Designing a minibinder against a Zeaxanthinibacter response regulator

A phenylalanine sits where a loop turns into a helix on our target, next to a stretch rich in acidic side chains. The target is a response regulator receiver domain-containing protein from Zeaxanthinibacter, and the binder is a helical miniprotein of 94 residues. Nothing here was measured: structures and binding outcomes alike were computed.

Target sequence: MVRQPLFIGLTDDDPDDREIFEDALAQIRPQSELITFKHGGELLDYLEEPPEVLPDILFLDLNMPAISGKQCLEDIRSRQEFDKMIIAIYSTSTAQDHISETFKLGANLYINKPNSFHQLIEILKKILVTDWQQHAEQVNRQNFVFKV

Starting binder: QSMAGLGPAERKEYIGKRRRALMKIDRNASQLGLKIQAGEDPRPLYIEGQRIYQALEDFLKKWEVTPAQYQRVQDLKELALILMAILEELIAAQ

That phenylalanine is the target's Phe117, and the starting binder laid its first helix across it and the acidic stretch. Each step made one or more swaps in the incumbent, the best binder up to that point.

Step 1. Arg19Met+Arg27Glu was a large loss for predicted binding. Both arginines, on the binder's first helix, had formed salt bridges: Arg19 with the target's Asp17, and Arg27 with its Glu19 and Asp23. The variant could not be placed reliably on the target. Probably methionine gave up one attraction while glutamate turned the other into repulsion.

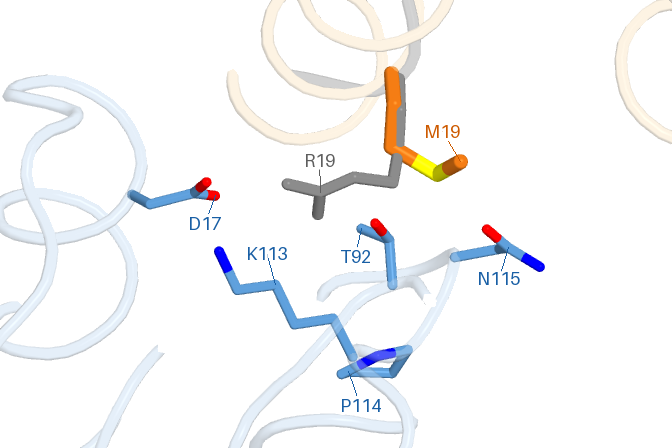
Arg19Met, overlaid on the earlier pose near Asp17 and Lys113, with the old side chain gray, the new one orange and target residues blue. Dashes in these pictures mark polar contacts in a single prediction; the text follows the consensus of the predictions, so the two can differ.

Step 2. With Lys12Phe+Leu34Tyr, modelled target engagement fell far below the incumbent's. Binder Lys12 had only grazed the target's Asn63, while Leu34 had rested against its Gln27. No dependable pose emerged. An aromatic ring may have been too bulky at either position.

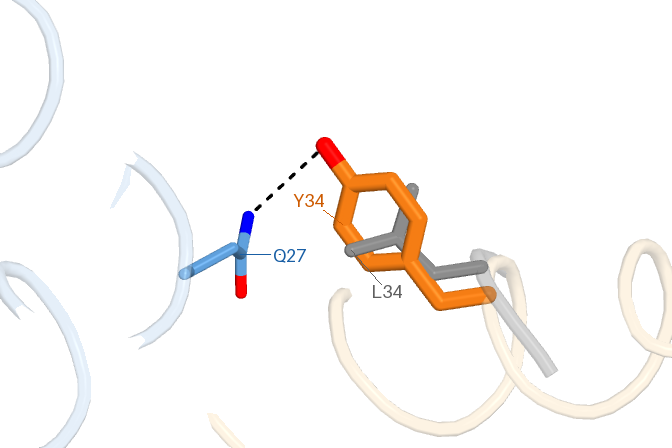
Leu34Tyr beside the target's Gln27.

Step 3. Arg19His+Arg27Ala was predicted to destabilize the complex severely, and its arrangement was left uncertain. Histidine is short and mostly neutral, and alanine could neither pair with the target's acids nor cover Phe117 as Arg27 had. So even without an added negative charge, losing these arginines seemed costly.

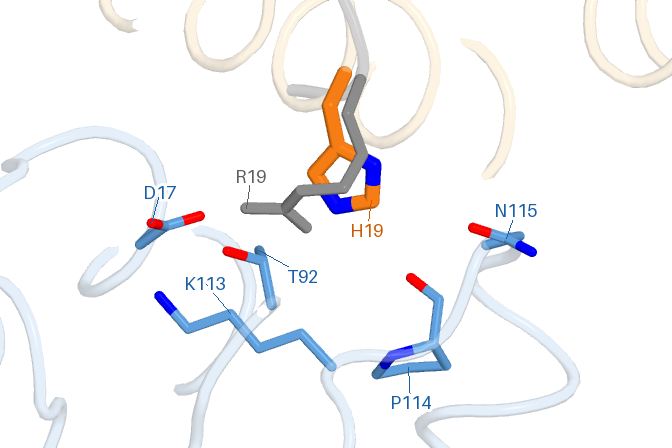
Arg19His with the target's Asp17, Lys113 and nearby residues.

Step 4. Arg20Gln+Met23Tyr+Ser30Tyr made a binder that badly underperformed the incumbent in the calculations. Its Arg20 had bridged to the target's Asp14 and Asp17, Met23 had nestled among Ile20, Asn115, Ser116 and Phe117, and Ser30 had touched Phe117. There was no trustworthy pose afterwards. Lost charge, crowding by the tyrosines, or both could have been responsible.

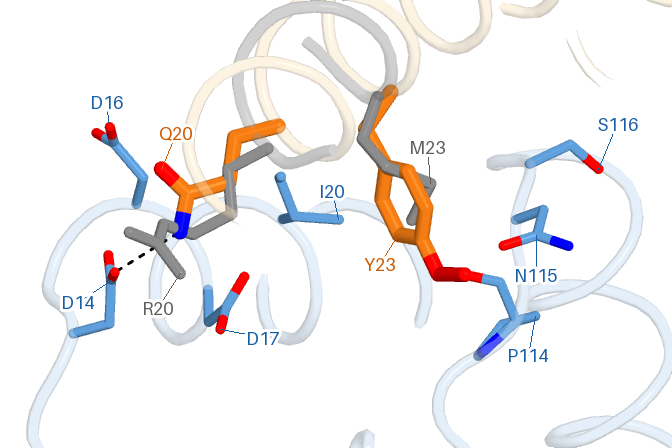
Met23Tyr and Arg20Gln among the target's Asp14, Asp17, Ile20 and Asn115.

Step 5. Predicted binding after Arg19Asn was much weaker. This swap alone was enough to leave the binder without a credible pose. Arg19 had lain against the target's Lys113, a like charge, but its salt bridge to Asp17 apparently outweighed that. Asparagine, like methionine and histidine before it, lacks arginine's combination of reach and positive charge.

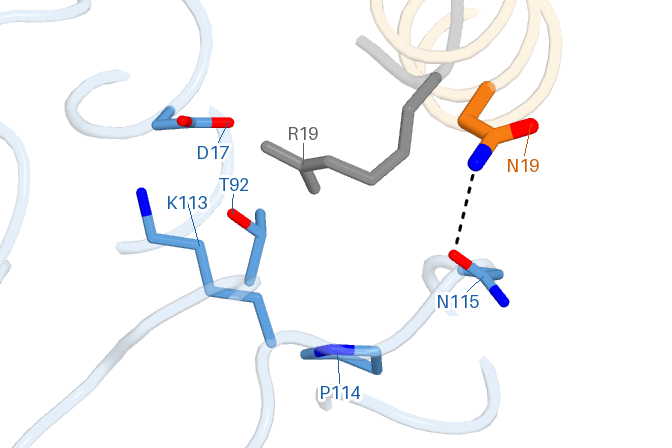
Arg19Asn near the target's Asp17, Lys113 and Pro114.

Step 6. In the mutant Asp26Arg+Leu34Asn+Arg72Thr, computed binding was sharply diminished. Binder Asp26 had leaned on the target's Phe117 and Leu34 on Gln27, while Arg72, on the third helix, had just brushed Ser116. With no reliable pose, we could not separate the charge reversal from the loss of the leucine or the shortening at position 72. The starting design was still the incumbent.

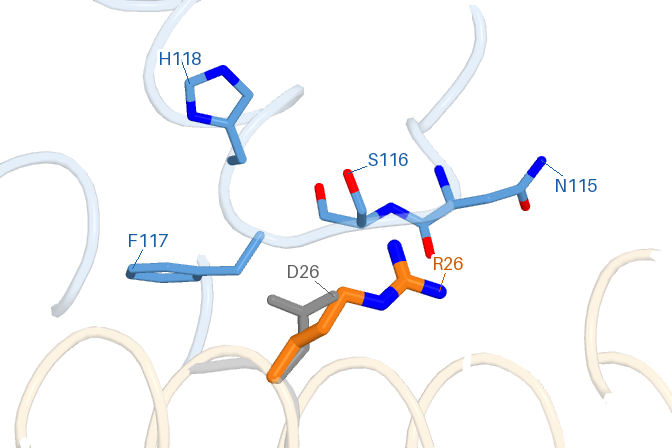
Asp26Arg, overlaid on the earlier pose beside the target's Ser116, Phe117 and His118.

Step 7. Asp26Glu+Lys77Met+Met84Leu was a predicted gain for binding. Where aspartate had only touched the target's Phe117, Glu26 also packed against Ser116 and hydrogen-bonded to the backbone of Phe117 and His118. A helix's first turn exposes backbone NH groups, and the extra methylene plausibly brought the carboxylate within reach of them.

Elsewhere, binder Arg19 traded its packing on Lys113 for Asn115 and bonded to the Pro114 backbone, and Arg72 bonded to the Asn115 backbone. Positions 77 and 84, on the third helix, made no lasting target contact but may still have contributed. All three swaps were carried forward.

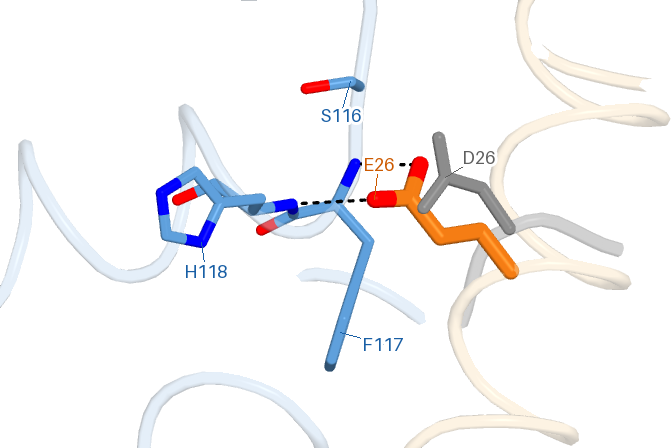
Asp26Glu against the target's Ser116, Phe117 and His118.

Step 8. Glu13Lys+Glu26Asp greatly reduced predicted engagement relative to the new incumbent. Back at aspartate, binder position 26 still touched the target's Phe117 but lost Ser116 and its backbone hydrogen bonds. Arg19 and Arg72 also let go of Asn115. That fitted the idea that reach mattered, although the charge reversal at position 13, out of contact with the target, could have played a part.

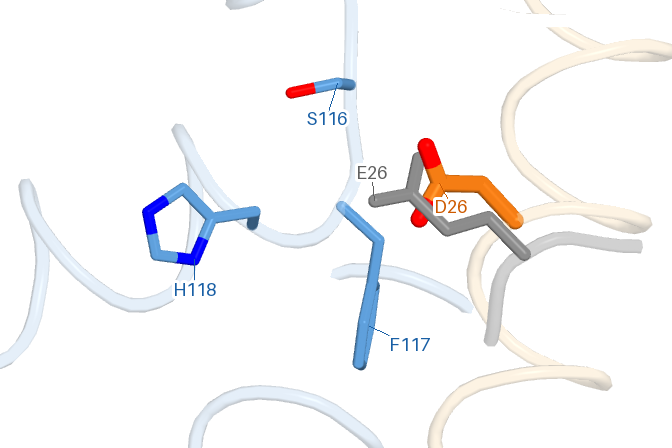
Glu26Asp next to the target's Ser116, Phe117 and His118.

Step 9. The computed outcome of Arg27Val+Arg72Ser was a far less stable complex. Binder Val27 still packed against the target's Asp23 and Phe117, but the salt bridges to Glu19 and Asp23 were gone. Ser72 no longer held Asn115 or Ser116. Nonpolar contact seemed a poor substitute for charge pairing, though either swap could have driven the drop.

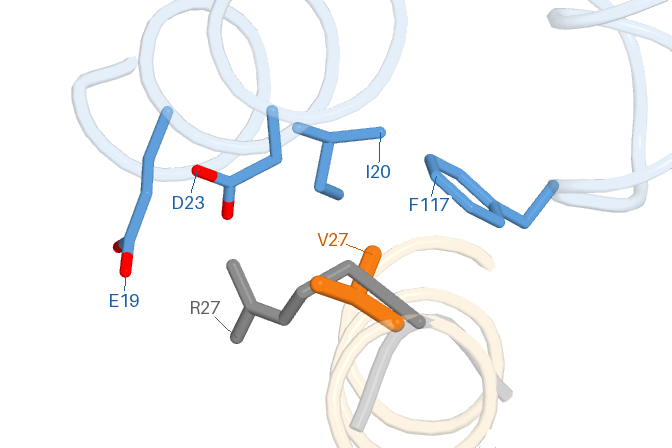
Arg27Val facing the target's Glu19, Ile20, Asp23 and Phe117.

Step 10. With Arg72Gln, the binder was predicted to outperform the incumbent. Glutamine kept the hydrogen bond to the target's Asn115 backbone and gave up the packing against Ser116. No new contact explained the gain. Perhaps a neutral amide, longer than serine or threonine but less floppy than arginine, made that bond at lower cost. The swap was kept.

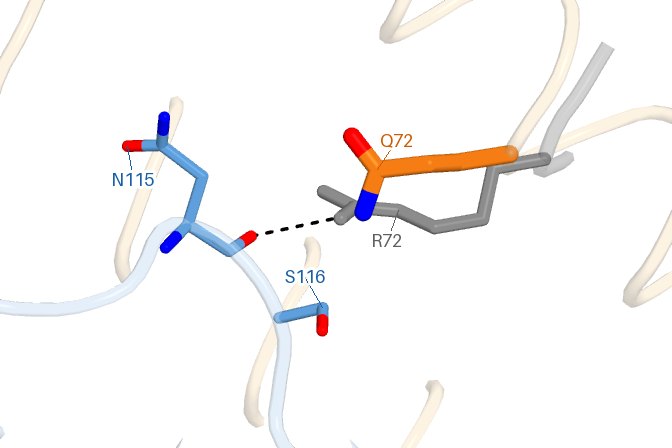
Arg72Gln by the target's Asn115 and Ser116.

Step 11. Binding after Ala9Glu+Gln69Glu was expected to be stronger. Neither position, on the binder's first and third helices respectively, touched the target steadily before or after, so the contacts offered no explanation. An effect on the binder's own helices was possible. This variant became the incumbent.

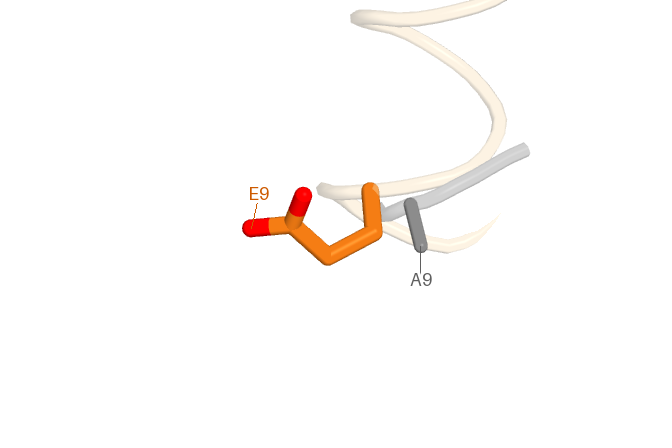
Ala9Glu, with no target residue near enough to draw.

Step 12. The mutant Glu26Asp+Pro44Val+Gln72Arg had greatly diminished binding in the model. Binder Asp26 retained a backbone hydrogen bond to the target's Phe117 but lost His118 and Ser116. Arg72 merely skimmed Ser116 and His118 instead of bonding to Asn115, and Arg20 lost its salt bridge to Asp17. Position 44, on the second helix, stayed clear of the target. Undoing two previously accepted swaps was the likeliest cause.

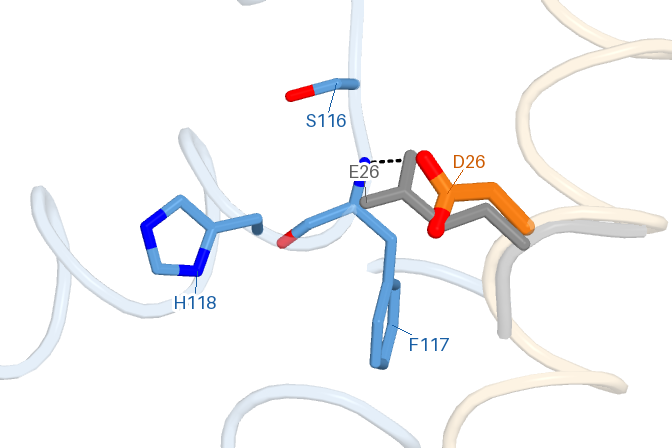
Glu26Asp alongside the target's Ser116, Phe117 and His118.

Step 13. Arg18Lys+Gln37Glu was a loss for predicted binding, though a milder one. Neither first-helix position contacted the target steadily, yet the interface shifted. Binder Leu76 and Leu79 picked up the target's Asn115, and Leu79 also Ser116, while Met23 lost Pro114 and Ser30 lost both Phe117 and a hydrogen bond to Gln27. The new third-helix packing apparently did not make up for the loosened first helix.

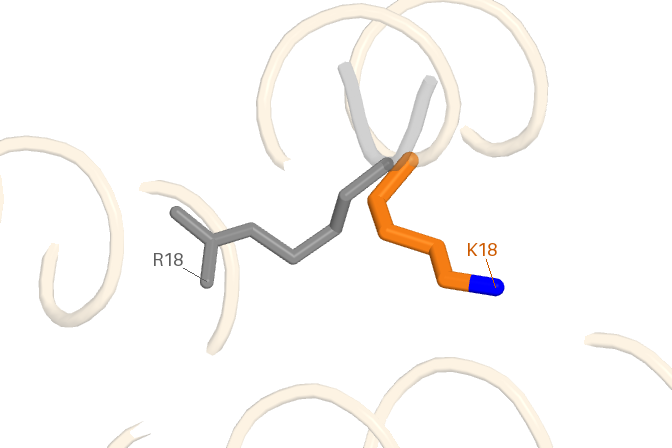
Arg18Lys, with no target residue close enough to show.

Step 14. With Ala21Asp+Pro67Glu, modelled engagement was comparable to the incumbent's. These positions, on the binder's first and third helices, had no persistent target contact in either form, which may be why the added acids were tolerated. The incumbent stayed.

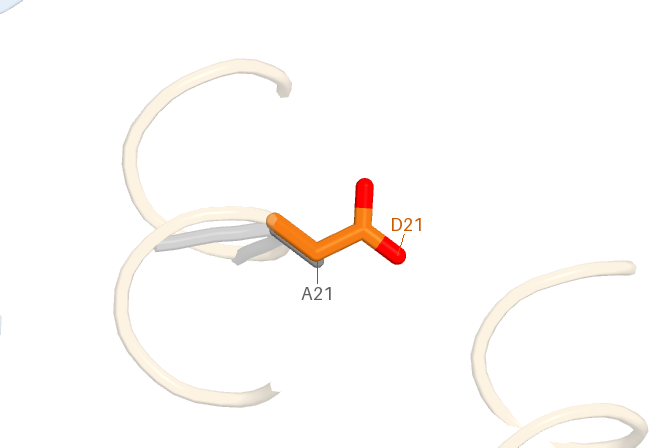
Ala21Asp, with no target residue within drawing range.

Step 15. Pro44Val left the predicted stability of the complex about unchanged and was not adopted. Neither proline nor valine engaged the target, which suggested that this swap had contributed little to the drop in step 12. Binder Gln72 did lose its hydrogen bond to the target's Asn115, so that bond may be dispensable.

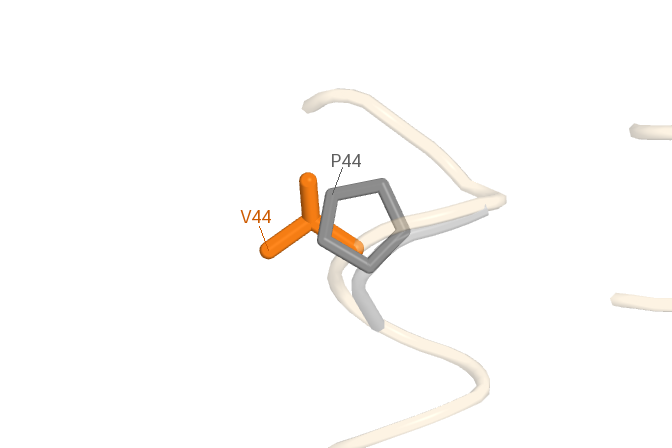
Pro44Val, with no target residue nearby to display.

The best design overall came from step 11 and carried Ala9Glu+Asp26Glu+Gln69Glu+Arg72Gln+Lys77Met+Met84Leu. It was predicted to bind far better than the start, with a confidently modelled interface.

Final binder: QSMAGLGPEERKEYIGKRRRALMKIERNASQLGLKIQAGEDPRPLYIEGQRIYQALEDFLKKWEVTPAEYQQVQDLMELALILLAILEELIAAQ

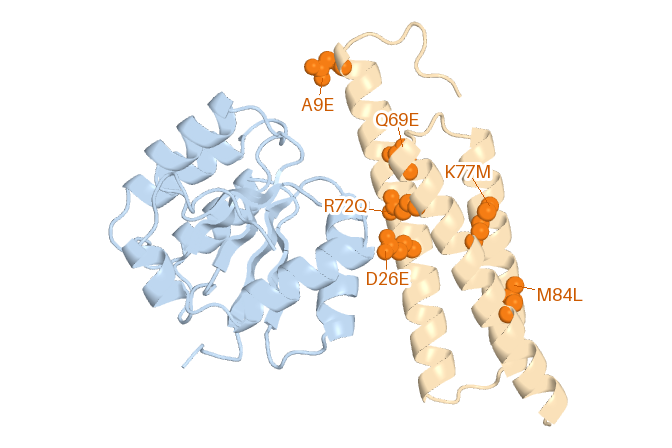
The whole final complex, with the target pale blue, the binder pale orange and side chains that differ from the start as orange spheres.

So what does this target want? The predictions favored long, positive side chains along the binder's first helix: Arg19 for the target's Asp17, Arg20 for Asp14 and Asp17, Lys24 for Asp16, and Arg27 for Glu19 and Asp23. Of these, only Arg19 was tested alone, and Lys24 was never varied. Between them, the flexible, nonpolar Met23 lay against the target's Ile20, Leu120 and the loop from Pro114 to Ser116.

Around the target's Phe117, the predictions favored a glutamate at binder position 26, long enough to reach the backbone of both Phe117 and His118. They also kept a small, polar Ser30 and a nonpolar Leu34 by the target's Gln27, and preferred glutamine to arginine at position 72, beside Asn115.

They argued against stripping the charge from the first helix's interface arginines, shortening or reversing the acid at 26, cutting position 72 down to serine or threonine, and putting aromatic rings at 12, 23, 30 or 34. Most of those warnings came from combined swaps, so they apply more firmly to the combinations than to any single residue.